The target is integration host factor subunit beta from Marinimicrobia bacterium.

Target sequence: MKKITYTRKDITRRASYRLHLTSDETKTLVDCFFDVIYEMIVEKKDKVHIEIRNFGTFDVIPTKRRQNARNPRTKEKVIIPSRRRVVFKPSKKIKNELYKKKIFN

Starting binder sequence: MTIEEAREYLRKFIKTAPDRFKAELSFYLFYAFLYSEDEAREYVDETTDNPELKKAAYAIIELINS

Predicted structure:
């Protein structure tokens, strides 16, 4: 089965086609969007929830600290700082499309 | 607004607008792909009263649905 990889450059190209603008002109808006999403995700808050209707949600939530972690060479306890993780949940609109039976190519 | 007028207005807006308004416009672009044309226009009307931003958002919606 083939793996298809799309990058930010591909997003910009497809958007520029729909907008009838150059990729350079479109890149400004695409970059702004991802910069704003980045800023929201990395805000210094315990939890962040970003809701985009018909697309999905991003939830930034704490990861539990590993309290008994040890250096594997020395066996000494290490202090592991609190971390956060981001989880994306697709919208129902997207899930419904993904759950449809694939019809032949 | 003609397709050429929409394109030209959008180009000027992207080039000259403050970063705050370009950031807002970038979300209207994203929504224009997700919503129907009518839904996208309603969203713009509900979320901004700024006439220049509104016109730029309408230009995007016009271009994508042309």
């Amino acid at each position: 089965m083939k793996k298809i990889t799309y990058t930010r450059k591909d997003i910009t190209r497809r958007a520029s086609y729909r907008l009838h603008l150059t990729s350079d002109e479109t890149k400004t808006l695409v970059d702004c969007f991802f910069d704003v999403i980045y800023e929201m995700i990395v805000e210094k808050k315990d939890k962040v929830h970003i809701e985009i209707r018909n697309f999905g949600t991003f939830d930034v939530i704490p990861t539990k600290r590993r309290q008994n972690a040890r250096n594997p060479r020395t066996k000494e306890k290490v202090i592991i700082p609190s971390r956060r993780r981001v989880v994306f949940k697709p919208s129902k609109k997207i899930k419904n499309e993904l759950y449809k039976k694939k019809i032949f190519n | 607004m003609t397709i050429e007028e929409a394109r030209e207005y959008l180009r000027k807006f992207i080039k000259t607008a403050p970063d705050r308004f370009k950031a807002e416009l970038s979300f209207y672009l994203f929504y224009a792909f997700l919503y129907s044309e009518d839904e996208a226009r309603e969203y713009v009307d509900e979320t901004t009263d700024n006439p220049e931003l509104k016109k730029a958002a309408y230009a995007i919606i016009e271009l994508i649905n042309s």

Every structure and binding outcome here is a prediction, with no measurement behind it.

## Trial 1

True or false: tryptophan in place of the binder's Ile60, with threonine in place of Ile64, weakens predicted binding.

Result: True, severely. Both helix 4 isoleucines originally touch target Leu19, and Ile64 also meets Arg18. The variant has no reliable pose. Added bulk or polarity could be responsible, and the starting binder remains the working design.

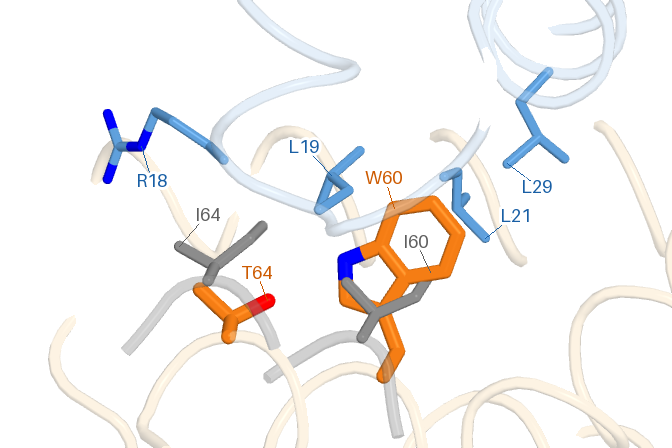
Trp60 and Thr64 near target Arg18 and Leu19, with old side chains gray, new ones orange and target residues blue. The close-ups each come from a single predicted structure, whose polar contacts are dashed; only those that persist from model to model count as bonds in the text.

## Trial 2

How do tyrosine in place of the binder's Arg7 and valine in place of Ile64 affect predicted binding?

Result: Binding suffers, so neither is kept. Tyr7, in helix 1, touches target His20 and Leu21 but lacks arginine's hydrogen bond to the His20 backbone. Val64 only grazes target Arg18 and Leu19, while binder Ser66 gains a hydrogen bond to His20.

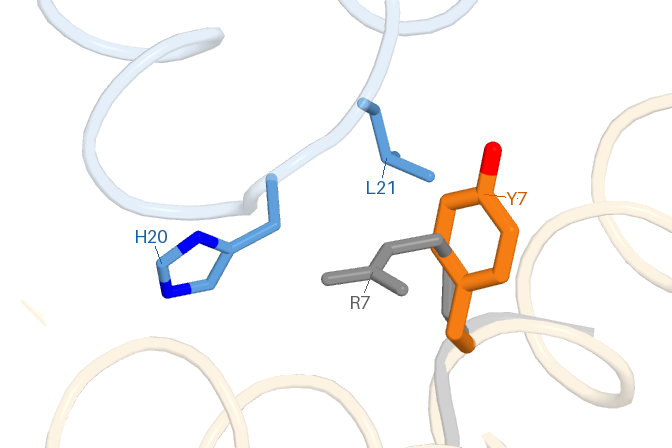
Tyrosine in place of Arg7, beside target His20 and Leu21.

## Trial 3

What verdict would you give histidine in place of the binder's Leu25 and methionine in place of Leu34?

Result: Unfavourable; predicted binding falls sharply. In helix 2, Leu25 rests on target Leu29, while Leu34 meets target Phe55 and hydrogen-bonds through its backbone to Lys93. The variant cannot be placed confidently. Polar histidine may suit its greasy neighbour poorly, but either replacement could be at fault.

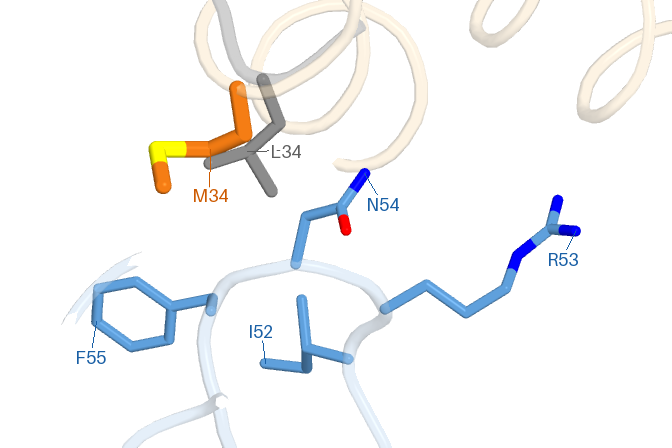
Methionine in place of Leu34, near target Asn54 and Phe55.

## Trial 4

True or false: tyrosine in place of the binder's Phe27, with methionine in place of Leu63, weakens predicted binding.

Result: True, greatly. Phe27, in helix 2, touches target Phe33, Val36 and Ile37, whereas tyrosine keeps only Phe33. Met63 retains leucine's contacts with target Leu19 and His20. Suspicion therefore falls on a hydroxyl entering a hydrophobic patch, though it is not tested alone.

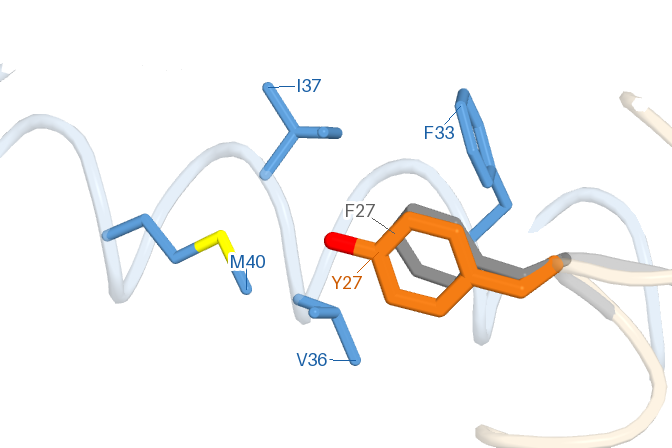
Tyrosine in place of Phe27, near target Phe33, Val36 and Ile37.

## Trial 5

Characterise the predicted effect of tryptophan in place of the binder's Ile14 and isoleucine in place of Phe27.

Result: Strongly unfavourable. Ile14, in helix 1, normally fits against target Thr28 and Leu29, and Phe27 covers the neighbouring hydrophobic patch. No dependable pose emerges. Crowding at 14, lost reach at 27 or both could explain this.

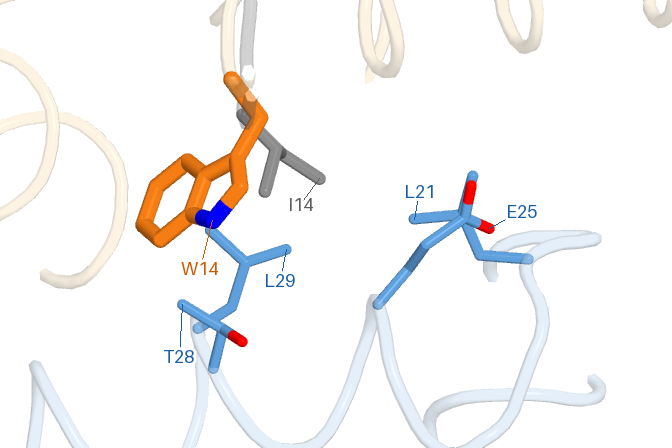
Tryptophan in place of Ile14, near target Thr28 and Leu29.

## Trial 6

What is your verdict on tryptophan in place of the binder's Leu63?

Result: Unfavourable; modelled binding drops steeply. Leu63 lies in helix 4 against target Leu19 and His20, and tryptophan leaves the pose uncertain. Its double ring is probably too large for this spot.

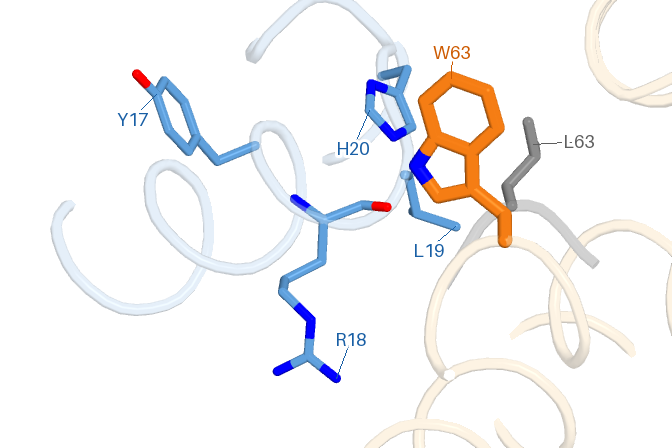
Tryptophan in place of Leu63, laid onto the earlier design's pose near target Leu19 and His20.

## Trial 7

True or false: valine in place of the binder's Ile64, on its own, weakens predicted binding.

Result: False; it binds about as well, and is not adopted. Contact with target Arg18 and Leu19 fades, perhaps offset by a hydrogen bond from binder Ser66 to target His20. This points to Tyr7 as the likelier cause of the decline in trial 2.

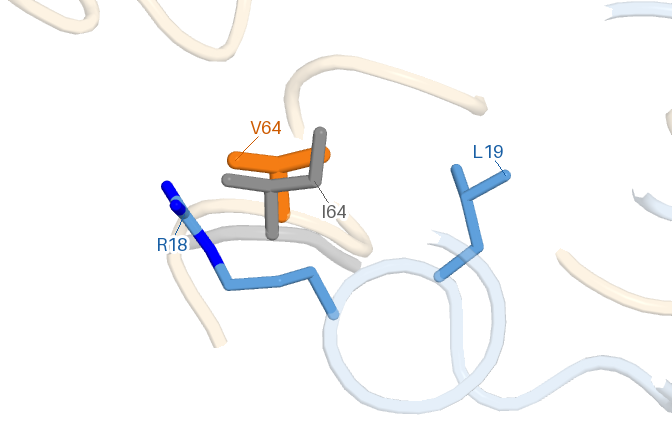
Valine in place of Ile64, beside target Arg18 and Leu19.

## Trial 8

How does histidine in place of the binder's Ile64 affect predicted binding?

Result: Binding suffers badly. Histidine still touches target Arg18 but loses Leu19, as does binder Ile60. Since valine is tolerated, the polar ring probably disturbs the wider hydrophobic packing around Leu19.

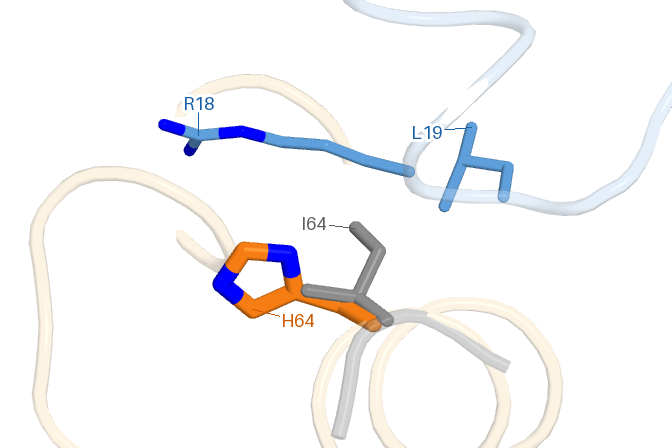
Histidine in place of Ile64, beside target Arg18 and Leu19.

## Trial 9

What verdict would you give valine in place of the binder's Phe30?

Result: Favourable; predicted binding goes up, and this becomes the working design. In helix 2, Phe30 touches target Phe33, Ile52 and Phe55, while valine keeps only Phe33. However, the backbone of binder Leu34 gains a hydrogen bond to target Asn54. The smaller side chain may let the helix settle more comfortably.

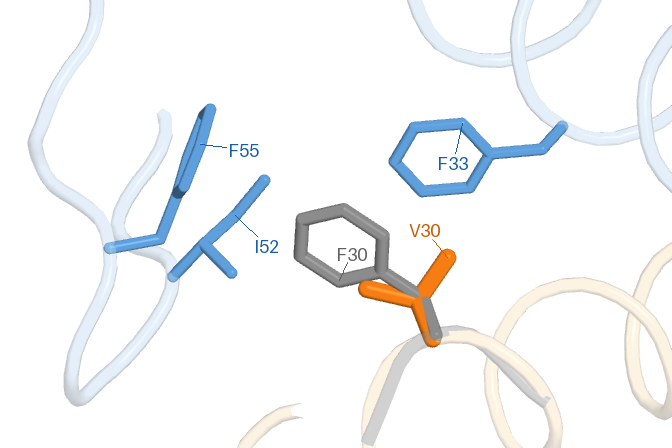
Valine in place of Phe30, near target Phe33, Ile52 and Phe55.

## Trial 10

True or false: tyrosine in place of the binder's Ile14 weakens predicted binding.

Result: True, by a wide margin. Isoleucine's fit against target Thr28 and Leu29 gives way to an unreliable pose. Together with trial 5, this suggests little room for an aromatic ring here.

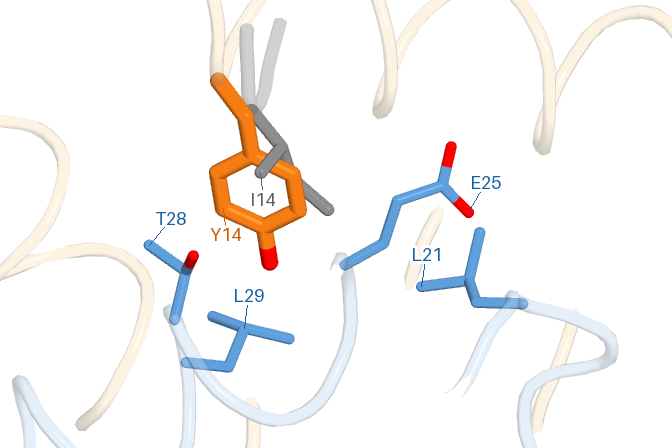
Tyrosine in place of Ile14, near target Thr28 and Leu29.

## Trial 11

Characterise the predicted effect of valine in place of the binder's Leu10.

Result: Neutral; binding is essentially unaltered, and leucine stays. Leu10, in helix 1, leans on target Leu21, which the shorter valine hardly reaches. Close packing here appears dispensable.

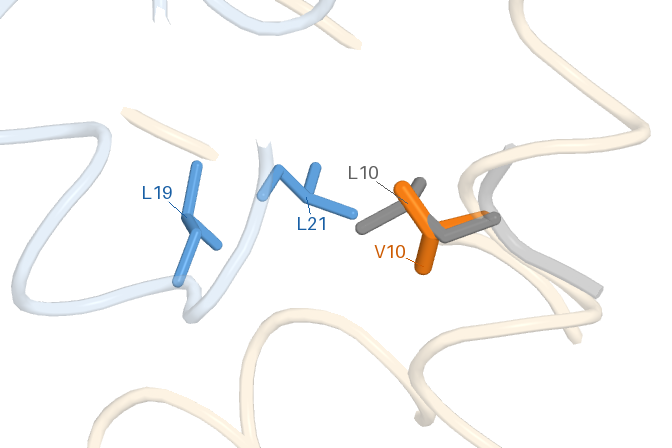
Valine in place of Leu10, near target Leu19 and Leu21.

## Trial 12

What is your verdict on arginine in place of the binder's Phe33?

Result: Unfavourable; expected binding goes down sharply. This helix 2 phenylalanine lies against target Ala15 and Arg18, and arginine yields no trustworthy pose. Repulsion from the positively charged Arg18 is a plausible cause.

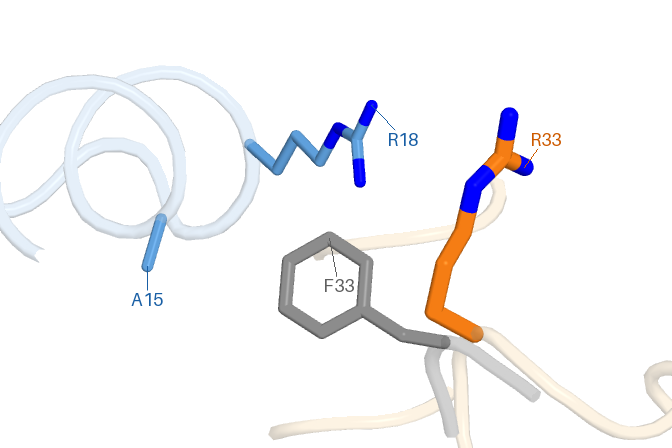
Arginine in place of Phe33, beside target Ala15 and Arg18.

## Trial 13

True or false: asparagine in place of the binder's Arg7, with valine in place of Ala23, weakens predicted binding.

Result: False; it binds about equally well, and neither is kept. Asn7 preserves the hydrogen bond to the target's His20 backbone and adds one to the Leu19 backbone. Val23, in helix 2, presses on target Cys32 and Val36, which alanine only brushes. Binder Arg11 and Ile64 also gain hydrogen bonds, to target His20 and Arg18 respectively. The contacts do not explain the lack of improvement.

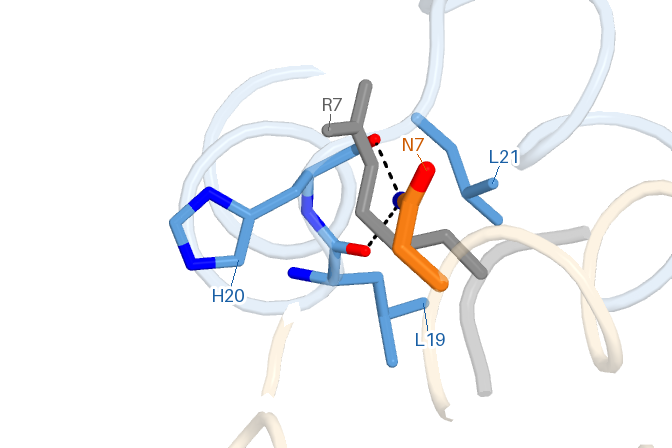
Asparagine in place of Arg7, beside target Leu19 and His20.

## Trial 14

How does methionine in place of the binder's Phe27 affect predicted binding?

Result: Binding suffers heavily. Like tyrosine earlier, methionine keeps target Phe33 but loses Val36 and Ile37. Being hydrophobic seems insufficient, as this patch apparently needs phenylalanine's flat, nonpolar ring.

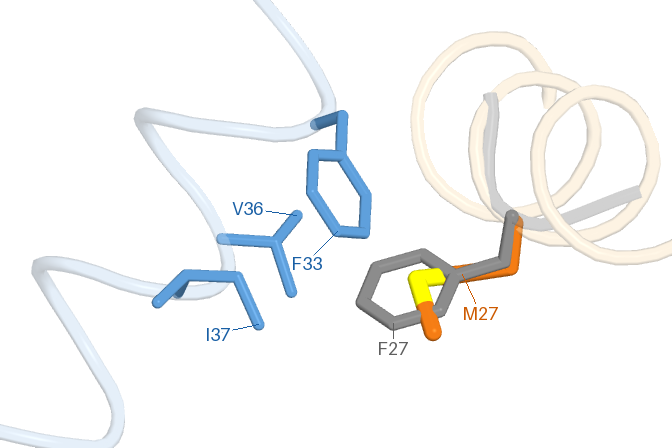
Methionine in place of Phe27, near target Phe33, Val36 and Ile37.

## Trial 15

What verdict would you give leucine in place of the binder's Phe33 and methionine in place of Tyr35?

Result: Favourable; predicted binding rises, and both join Val30 in the working design. Leu33 keeps target Arg18 but loses Ala15, while Met35, in the loop after helix 2, retains target Arg53. Binder Tyr31 now reaches target Ile52 and Arg53, and the Leu34 backbone regains its hydrogen bond to target Lys93. Shedding two rings may allow a closer fit, though neither replacement can be credited alone.

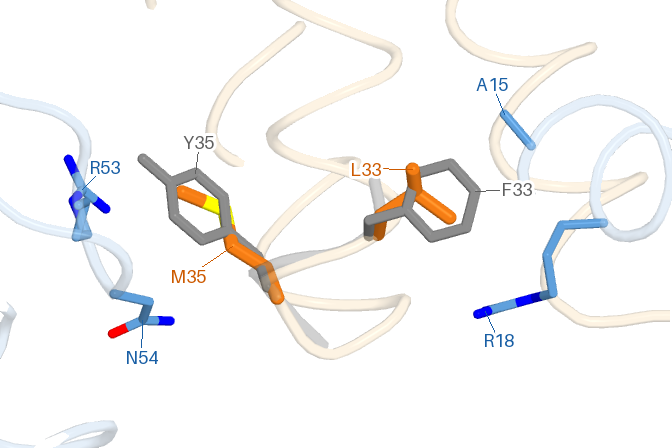
Leu33 and Met35 in place of Phe33 and Tyr35, near target Arg18 and Arg53.

## Trial 16

True or false: glycine in place of the binder's Leu34 weakens predicted binding.

Result: True, so leucine stays. The backbone hydrogen bonds to target Asn54 and Lys93 survive, but contact with Phe55 disappears, and binder Arg11 loses target Leu21. The side chain likely contributes hydrophobic packing, and flexible glycine may also loosen the helix end.

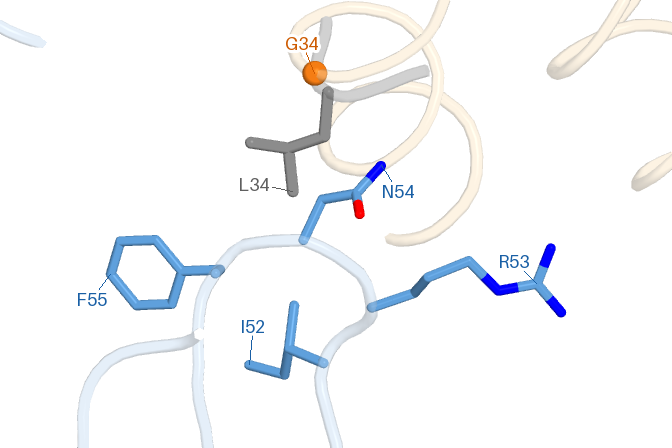
Glycine in place of Leu34, near target Asn54 and Phe55.

## Trial 17

Characterise the predicted effect of glycine in place of the binder's Ala57.

Result: Neutral; binding hardly changes, and alanine stays. Neither residue makes lasting target contact from this helix 4 position. Binder Arg11 loses target Leu21 and binder Phe27 loses target Ile37, apparently at little cost.

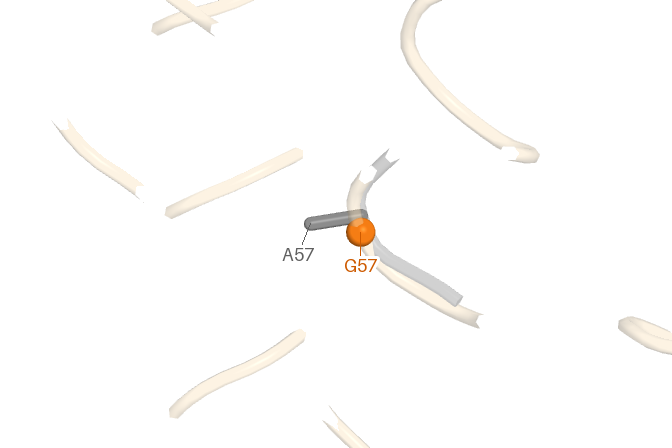
Glycine in place of Ala57, with no target residue close enough to draw.

## What the predictions favour

The best design carries Val30, Leu33 and Met35. It has a confidently modelled interface and is predicted to bind far better than the starting binder.

Final sequence: MTIEEAREYLRKFIKTAPDRFKAELSFYLVYALLMSEDEAREYVDETTDNPELKKAAYAIIELINS

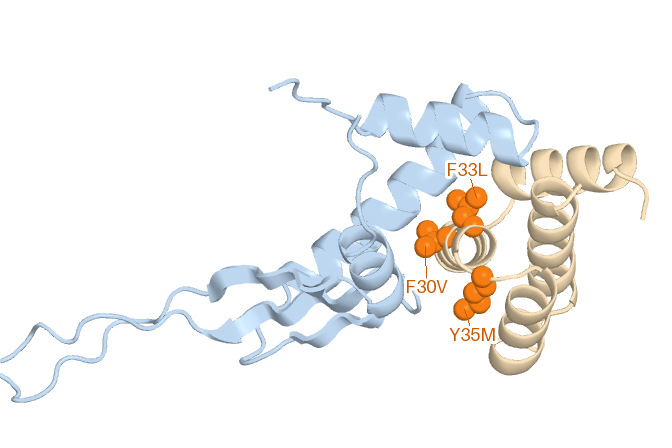
The final complex, with the target pale blue, the binder pale orange and side chains that differ from the start as orange spheres.

The predictions favour a mainly hydrophobic binder face with carefully sized side chains. Phenylalanine suits binder position 27, against target Phe33 and Val36. Aliphatic residues suit 14 and 25, against target Leu29, and 60, 63 and 64, around target Leu19. Binder Ser26 and Leu29 also line this face but are untested.

Along helix 2 and the following loop, the models prefer a small valine at 30 and the pairing of Leu33 with Met35, with Tyr31 reaching target Ile52 and Arg53. Leu34 supplies both a side chain for target Phe55 and backbone hydrogen bonds. In helix 1, position 7 appears to want a hydrogen-bond donor that reaches the target's His20 backbone, and Arg11 keeps an untested salt bridge to target Glu25.

The predictions argue against large aromatics at binder positions 14 and 63, methionine and probably tyrosine at 27, arginine at 33, glycine at 34 and histidine at 64. They reward fit more than sheer size or added contacts.